# Designing a nanobody against a Clostridioides difficile oxidoreductase

The target is an SDR family NAD(P)-dependent oxidoreductase from Clostridioides difficile.

Target sequence: MRKVALVVGGGRSLGEYLSKHLAKVGYNVAIADLNEDNAKKVAEEIKTEFGCKSVGYGCNAIDERQVISTVKAIENDFDRIDLLVYNAGVAVSNKLTDFGY

Starting nanobody, numbered sequentially along its chain: DVQLQESGGGSVQAGGSLTLSCTASGLTSDIALMGWYRQAPGKERELIATILIGGITVYKDSVQGRFIITRDNTGDNTKSTVTLQMNRLKPEDTAVYYCNTFGFSDMKETWGQGTRVTVSS

The predicted pose of the binder on its target:
């Protein structure tokens, strides 16, 4: 199965670039963003441009309940998460396999 | 302005190894990522390896297990060096290799001039 990346804040700015960057290198990409419409738009662009699986989710990353719900939805949609990228640089220095917030 | 200095390209026989180096200087903001693209004759430029802030490395499947990207963790915030160790080279690895950076605060992408790698049978 193709590897799966979750990009938090992936609907705009650096997160959008990182989402597309990971698609370029061969990941399927789950995109979480406070703005659900932005996440879905970036996911559609990724599908169109790179032909891989991508799904956008609305998620307030500081709300633990929303984070848990979003991770469960991603696990249902993709069956795995291999890489976690947290937009804003700080998340990149955190443990990517733990999904801790 | 960010400036990139690439080195290490050349010719090698199949099965051989090469090491590419890219030094970024003039950093005025945090770099979000540094990586390597390549462009084979008649093909689109492709991203093959990248290193994120925090040292996480990702690779295209075609080079996974053969190429190793590393970043010099002893540099300061104004200078950074990224190395691509290329092992068990194949003729299909023949390409011009480009170092690439993406800046966090200015949202700017910077490209190196490219270094040619030729792998002969």
């Amino acid at each position: 199965m193709r590897k799966v990346a979750l990009v938090v804040g992936g609907g705009r700015s650096l997160g959008e670039y990182l989402s597309k960057h990971l698609a370029k290198v061969g990941y399927n990409v789950a995109i979480a963003d406070l703005n659900e419409d932005n996440a879905k738009k970036v996911a559609e662009e990724i599908k169109t441009e790179f032909g891989c699986k991508s799904v956008g989710y609305g998620c307030n990353a500081i709300d633990e309940r929303q984070v848990i719900s979003t991770v469960k939805a991603i696990e249902n949609d993709f069956d795995r998460i291999d890489l976690l990228v947290y937009n804003a640089g700080v998340a990149v220095s955190n443990k990517l396999t733990d999904f801790g917030y | 302005d960010v400036q990139l200095q690439e080195s290490g390209g050349g010719s090698v026989q199949a099965g051989g190894s090469l090491t590419l180096s890219c030094t970024a200087s003039g950093l005025t903001s945090d770099i979000a990522l540094m990586g390597w693209y390549r462009q084979a004759p008649g093909k689109e430029r492709e991203l093959i390896a990248t290193i994120l802030i925090g040292g996480i490395t990702v690779y295209k499947d075609s080079v996974q297990g053969r190429f190793i990207i590393t970043r010099d963790n002893t540099g300061d915030n104004t200078k950074s060096t990224v190395t691509l160790q290329m092992n068990r080279l194949k003729p299909e690895d023949t390409a011009v290799y480009y170092c690439n950076t993406f800046g966090f605060s200015d949202m700017k992408e910077t490209w190196g001039q490219g270094t040619r790698v030729t792998v002969s049978s």

All structures and outcomes here are computed predictions, and none has been confirmed by experiment.

## 1. Leu33→Pro/Phe102→Leu

In the binder, Leu33 of CDR1 rests against target Tyr17, Leu18 and His21, and Phe102 of CDR3 against target Leu14 and Tyr17. Relative to the starting design, our first baseline, these changes may render the binder far less potent. The candidate has no reliable pose and is dropped. Proline could distort CDR1, but this pair alone cannot show which change is responsible.

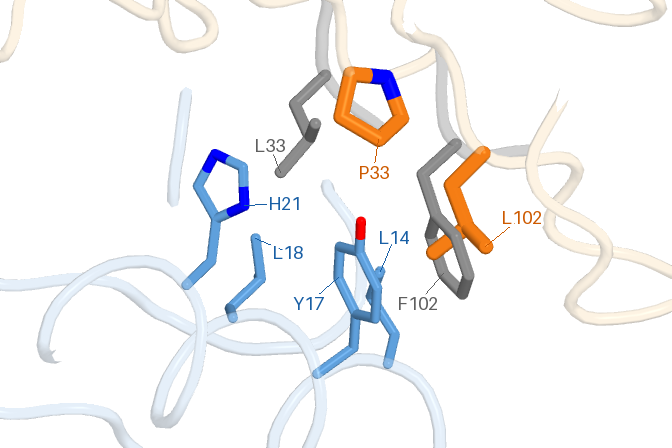
Leu33→Pro/Phe102→Leu overlaid on the earlier pose near target Leu14, Tyr17, Leu18 and His21, with old side chains gray, new ones orange and target residues blue. Each close-up shows one of several predicted models, with close polar atoms joined by dashes; the discussion ignores those that don't recur across predictions.

## 2. Phe102→Leu

Here only Phe102, which touches target Leu14 and Tyr17, is replaced. Introduced alone, leucine gives a greatly improved predicted affinity, and this candidate becomes the baseline. Leu102 touches only Tyr17, so the contacts do not explain the gain; perhaps a smaller hydrophobic group fits more easily in this setting. The result also implicates Pro33 in the previous loss.

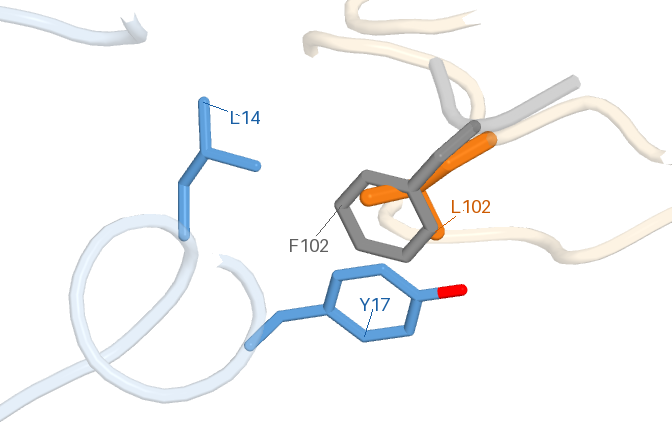
Phe102→Leu beside target Leu14 and Tyr17.

## 3. Leu102→Lys

The binder's Leu102 lies against target Tyr17. The predicted effect of lysine here is strongly detrimental, so leucine stays. No convincing complex forms in the model, plausibly because a charged group is costly to bury beside this largely nonpolar patch.

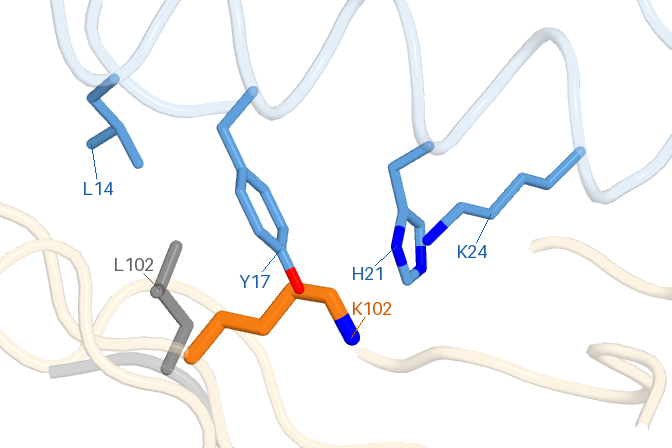
Leu102→Lys overlaid on the earlier pose near target Leu14, Tyr17, His21 and Lys24.

## 4. Ser29→Phe

Ser29, in CDR1, makes no consistent contact with the target. Putting phenylalanine here should make binding weaker, and the change is discarded. Phe29 finds no steady partner either, although binder Met107 gains a contact with target Tyr17. The contacts leave the loss unexplained.

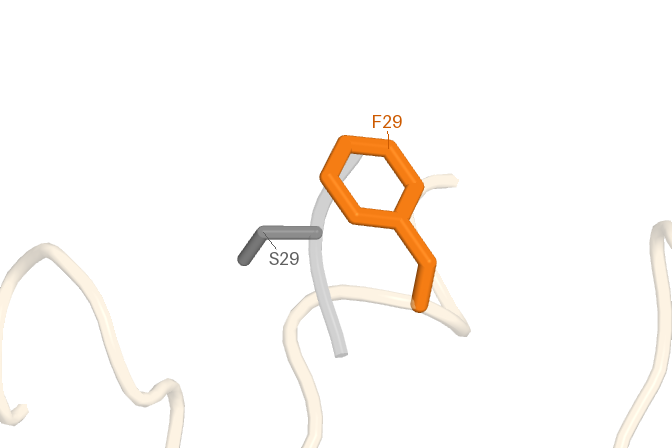
Ser29→Phe, with no target residue close enough to be drawn.

## 5. Thr50→Val

Thr50, in CDR2, both touches and hydrogen-bonds to target His21. Valine may render the binder far less potent than the baseline, and it is not kept. The model cannot settle on a pose. Valine is nearly the same shape as threonine but has a methyl in place of the hydroxyl, which suggests that the hydrogen bond matters.

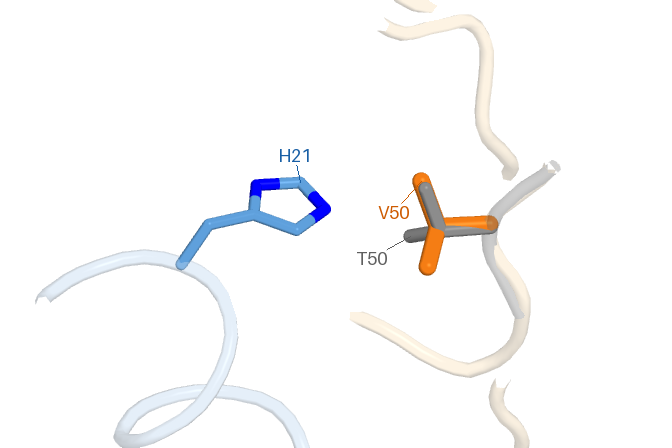
Thr50→Val overlaid on the earlier pose beside target His21.

## 6. Gly54→Asp

Gly54, in CDR2, only grazes target Gly89. With aspartate introduced, predicted affinity is severely compromised, and glycine is retained. No dependable pose emerges. There may be little room for a charged side chain here, or the loop may need backbone angles that glycine adopts most easily.

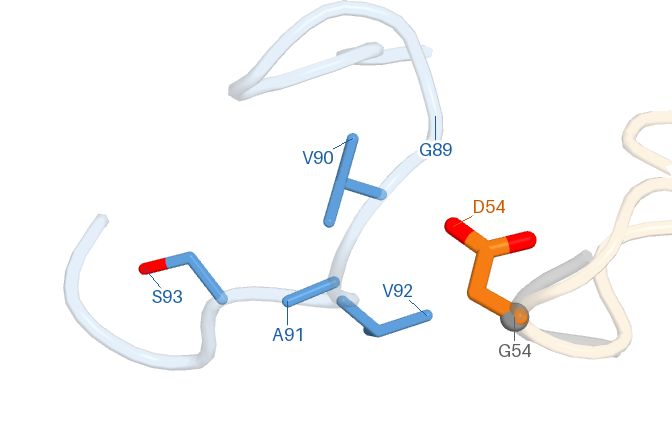
Gly54→Asp near the target stretch from Gly89 to Ser93.

## 7. Asn100→Thr/Phe104→Tyr

In CDR3, Asn100 brushes target Tyr17, while Phe104 contacts target Leu14 and Ala88. The predicted effect of the pair is about neutral, and the baseline stands. Thr100 has no steady contact, and Tyr104 keeps Leu14 but not Ala88. Neither lost contact appears essential.

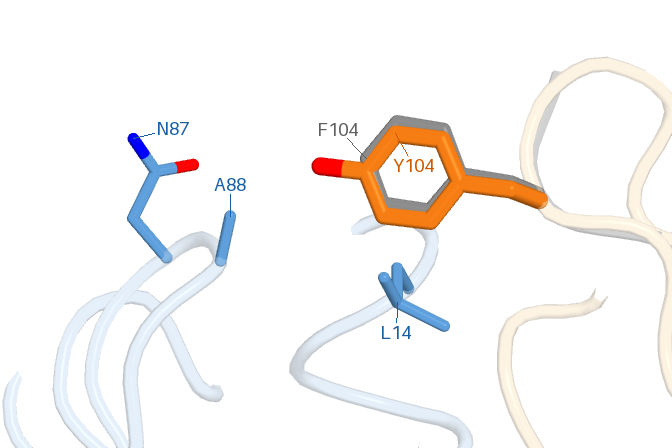
Phe104→Tyr near target Leu14, Asn87 and Ala88.

## 8. Leu33→Ser/Leu102→Met/Glu109→Tyr

All three binder residues touch target Tyr17. Leu33 also meets target His21, and Glu109, in CDR3, hydrogen-bonds to Tyr17. Together the changes should make binding much weaker, and none is kept. The pose becomes uncertain. Serine removes hydrophobic surface and tyrosine removes a carboxylate acceptor, but the individual costs cannot be separated.

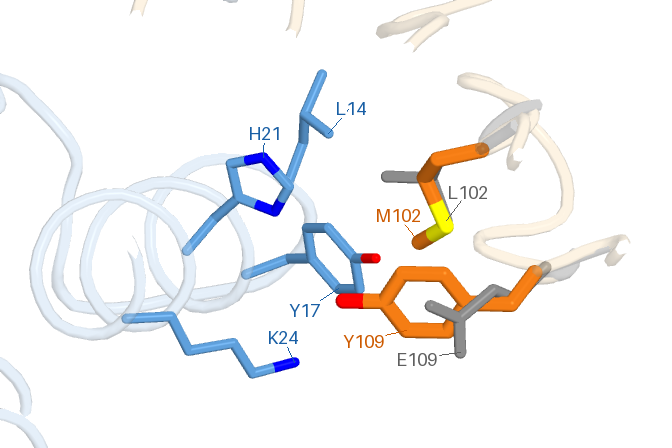
Glu109→Tyr and Leu102→Met overlaid on the earlier pose near target Leu14, Tyr17, His21 and Lys24.

## 9. Leu33→Asp/Thr50→Val/Phe104→Val

Binder Leu33 contacts target Tyr17 and His21, Thr50 hydrogen-bonds to that histidine, and Phe104 contacts target Leu14 and Ala88. This combination may render the binder far less potent, so the baseline holds. There is no trustworthy pose. Val50 had the same effect alone, so we learn little about the other two changes.

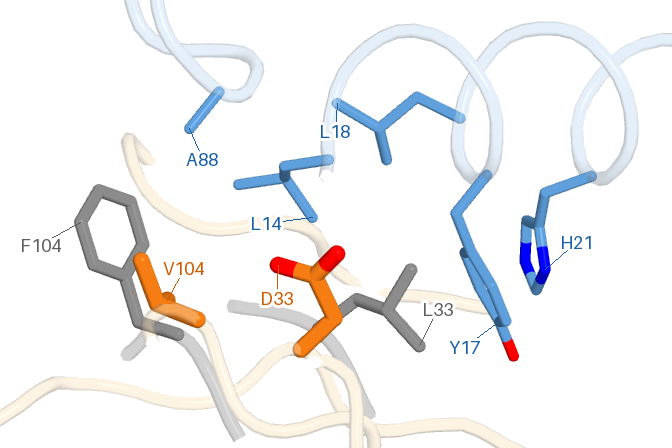
Leu33→Asp and Phe104→Val overlaid on the earlier pose near target Leu14, Tyr17, His21 and Ala88.

## 10. Thr50→Asn/Val58→Met/Met107→His

Binder Thr50 hydrogen-bonds to target His21. Val58, in CDR2, sits against target Leu22, Val25 and Tyr27, and Met107, in CDR3, against target Ser13 and Leu14. Introduced together, the changes give a greatly compromised predicted affinity and are rejected. The model finds no clear binding mode. Asparagine can hydrogen-bond, though perhaps not with threonine's geometry, and either of the other changes could disturb hydrophobic packing.

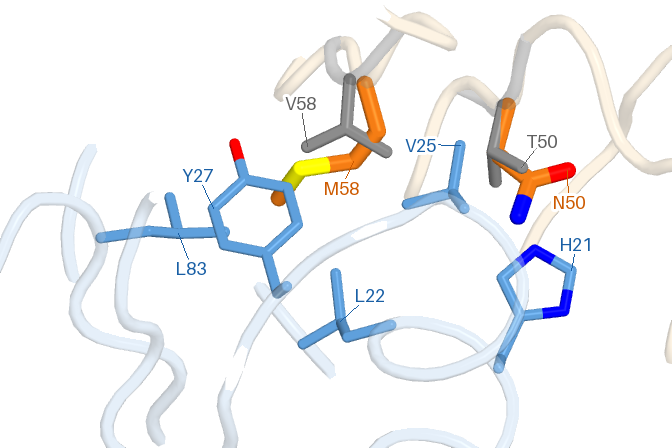
Val58→Met and Thr50→Asn overlaid on the earlier pose near target His21, Leu22, Val25 and Tyr27.

## 11. Leu102→Tyr

Binder Leu102 contacts target Tyr17. The predicted effect of tyrosine is detrimental, so leucine remains. Tyr102 reaches both target Leu14 and Tyr17, while binder Ala32 loses its contact with Leu14. In this background, leucine outperforms both aromatic residues, possibly because a ring crowds the packing around Leu14.

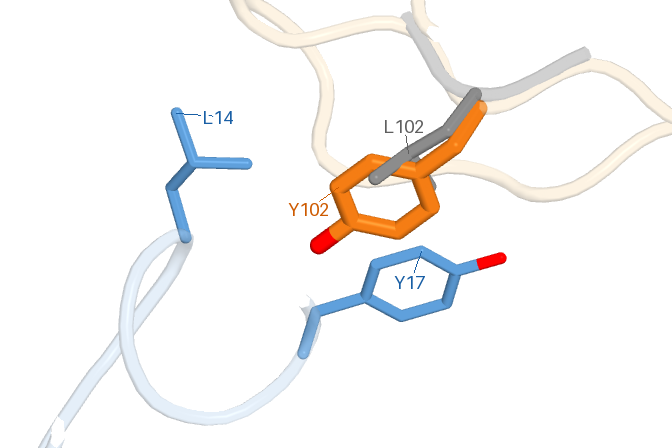
Leu102→Tyr beside target Leu14 and Tyr17.

## 12. Ala32→Val/Leu52→Phe/Leu102→Phe

Ala32, in CDR1, touches target Leu14. Leu52, in CDR2, skims target Leu18 and Gly89, and Leu102 contacts target Tyr17. Adding these changes should make binding tighter, and all three enter the new baseline.

Val32 keeps the Leu14 contact, Phe52 rests on target Val90, and Phe102 spans Leu14 and Tyr17. Meanwhile, binder Leu33 loses Tyr17 and binder Val58 loses target Leu22. The larger hydrophobic groups may fill a slightly rearranged interface better, though no single change can take the credit. Phe102 was less favorable than leucine earlier, so its value may depend on its neighbors.

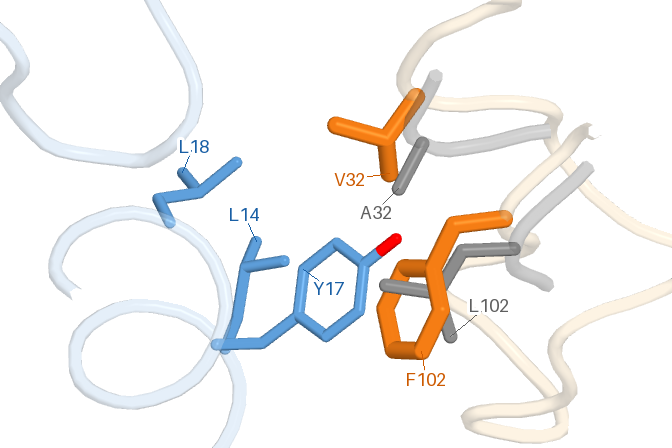
Leu102→Phe and Ala32→Val near target Leu14, Tyr17 and Leu18.

## 13. Val32→Ile/Thr50→Glu

Binder Val32 contacts target Leu14, and Thr50 still hydrogen-bonds to target His21. The pair may render the binder far less potent and is set aside. No reliable pose remains. Glutamate is longer than threonine and charged, making it a reasonable suspect at this sensitive position, but Ile32 is not tested separately.

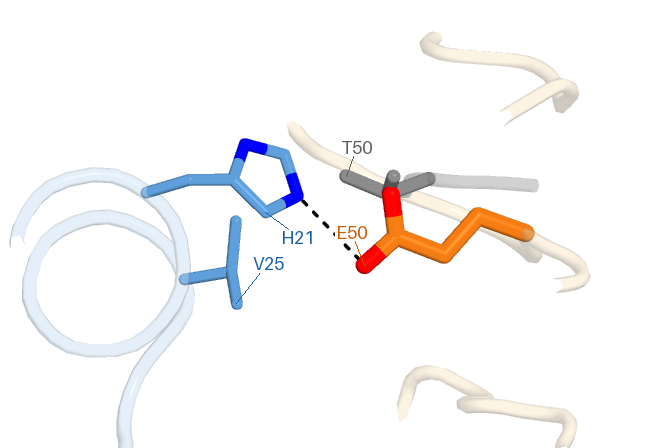
Thr50→Glu near target His21 and Val25.

## 14. Phe52→Tyr/Tyr59→Asp

In CDR2, Phe52 lies against target Val90, and Tyr59 makes marginal contact with target Val25. With both changes introduced, predicted affinity is severely compromised, and the baseline is unchanged.

Asp59 remains marginal, but Tyr52 now contacts target Leu18 and Leu22 and hydrogen-bonds to target His21. Binder Tyr37 gains a hydrogen bond to target Lys24. In exchange, binder Thr50 loses its bond to His21, binder Leu47 loses its packing on His21, and binder Glu109 loses its packing on target Tyr17. The binder seems to shift into an arrangement whose new hydrogen bonds do not repay these losses.

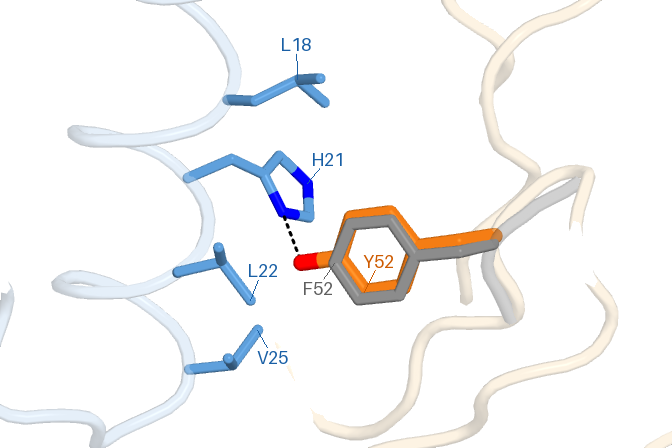
Phe52→Tyr near target Leu18, His21, Leu22 and Val25, with the old binder overlaid on the new pose.

## 15. Phe102→Tyr/Phe104→Val

Both binder phenylalanines touch target Leu14, and Phe102 also touches target Tyr17. The predicted effect of replacing them is roughly neutral, so the baseline is retained. Tyr102 and Val104 preserve these contacts, suggesting that position 104 does not need a ring.

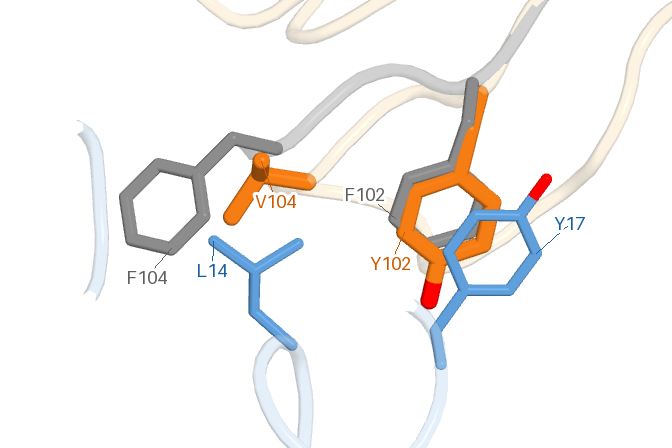
Phe102→Tyr/Phe104→Val beside target Leu14 and Tyr17.

## 16. Val58→Leu/Asn100→Tyr

Binder Val58 sits against target Val25, Tyr27 and Leu83, while Asn100 has no steady partner. These changes should make binding much weaker, and both are dropped. Leu58 keeps the same partners, and Tyr100 adds packing and a hydrogen bond to target His21, so the contacts do not account for the loss. Crowding at either site is possible.

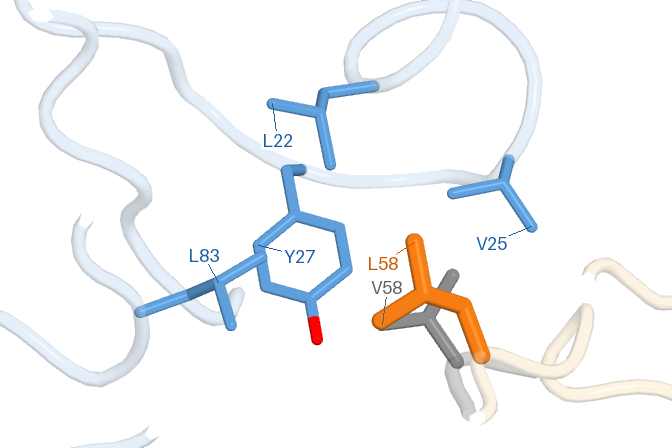
Val58→Leu near target Leu22, Val25, Tyr27 and Leu83.

## 17. Phe102→Tyr

Binder Phe102 spans target Leu14 and Tyr17. Tyrosine alone may leave the binder about as potent as the baseline, which keeps phenylalanine. Tyr102 has the same partners, so the ring probably does the packing while the hydroxyl is simply tolerated.

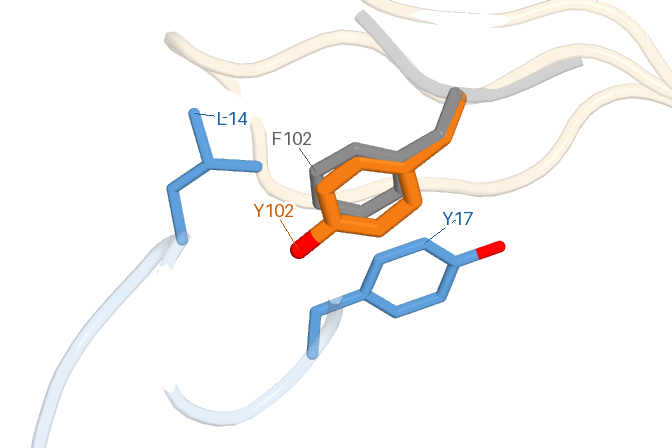
Phe102→Tyr beside target Leu14 and Tyr17.

## 18. Leu33→Phe

Binder Leu33 now touches only target His21. Introducing phenylalanine compromises predicted affinity, and leucine stays. Phe33 reaches target Tyr17 and Leu18 as well as His21, but binder Thr50 no longer packs against that histidine. The bulkier ring may gain its contacts at the expense of a more valuable one.

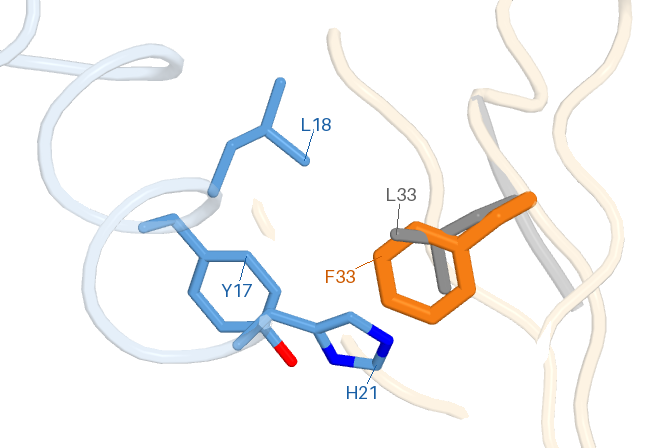
Leu33→Phe near target Tyr17, Leu18 and His21.

## 19. Gly103→Ser/Phe104→Ser

In CDR3, Gly103 has no consistent target contact, and Phe104 touches target Leu14. The predicted effect of the two serines is favorable, and this candidate becomes the baseline. Ser103 still has no steady partner and Ser104 still touches Leu14, so the contacts offer no explanation. Ser103 might restrain the loop, or Ser104 might remove unneeded bulk.

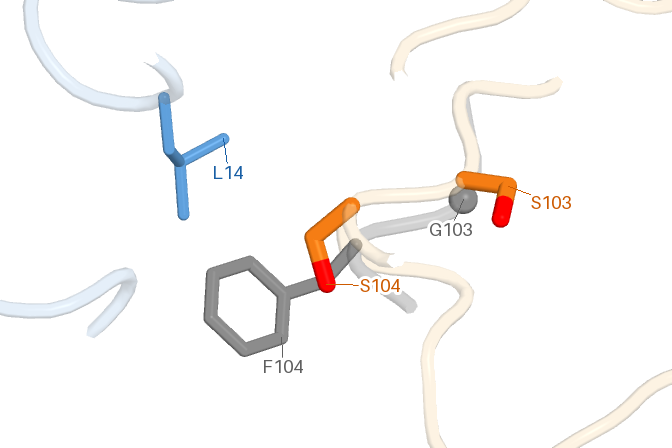
Phe104→Ser and Gly103→Ser near target Leu14.

## The resulting design

Candidate 19 is the best overall, with a confidently modelled interface and far stronger predicted binding than the start. It carries Ala32→Val/Leu52→Phe/Gly103→Ser/Phe104→Ser, and position 102 has returned to phenylalanine.

Final sequence: DVQLQESGGGSVQAGGSLTLSCTASGLTSDIVLMGWYRQAPGKERELIATIFIGGITVYKDSVQGRFIITRDNTGDNTKSTVTLQMNRLKPEDTAVYYCNTFSSSDMKETWGQGTRVTVSS

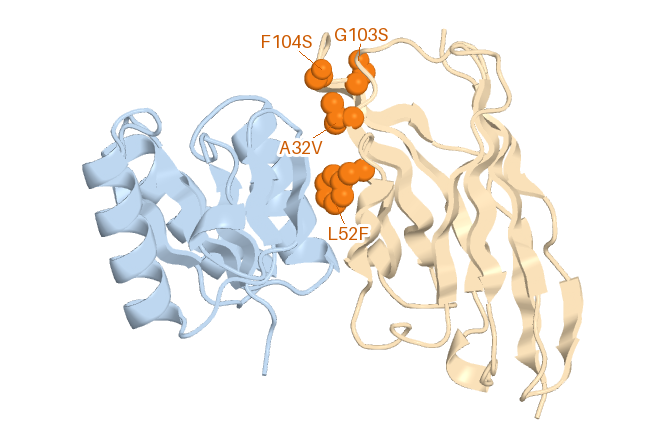
The final complex, with the target pale blue, the binder pale orange and side chains that differ from the start as orange spheres.

## What this target wants from a binder

The predictions favor hydrophobic packing along the target's helical surface from Leu14 to Val25, with a few well-placed hydrogen bonds. The clearest preference is at target His21, where binder Thr50 supplies a hydroxyl and binder Leu33 and Leu47 pack. Every candidate that replaces Thr50 loses its pose, and none that replaces Leu33 matches its baseline.

Around target Leu14 and Tyr17, the predictions favor an uncharged, hydrophobic side chain at binder position 102. Leucine is preferred in the starting background, while phenylalanine and tyrosine perform alike alongside Val32 and Phe52. Binder Val32 and Met107 also cover Leu14, and binder Glu109 hydrogen-bonds to Tyr17. Position 104 is permissive, with a small serine sufficing next to Ser103.

Elsewhere, binder Phe52 and Ile56 cover target Val90, binder Val58 meets target Val25 and Tyr27, and binder Lys60 hydrogen-bonds to the backbone of target Lys24. These contacts appear in the best model, though none is tested in isolation.

In the binder, the predictions disfavor lysine at 102, aspartate at 54, phenylalanine at 29 or 33, and probably proline at 33. They also favor preserving the arrangement around target His21 over adding contacts there, since the candidates that bring a new aromatic ring to that histidine all fare worse.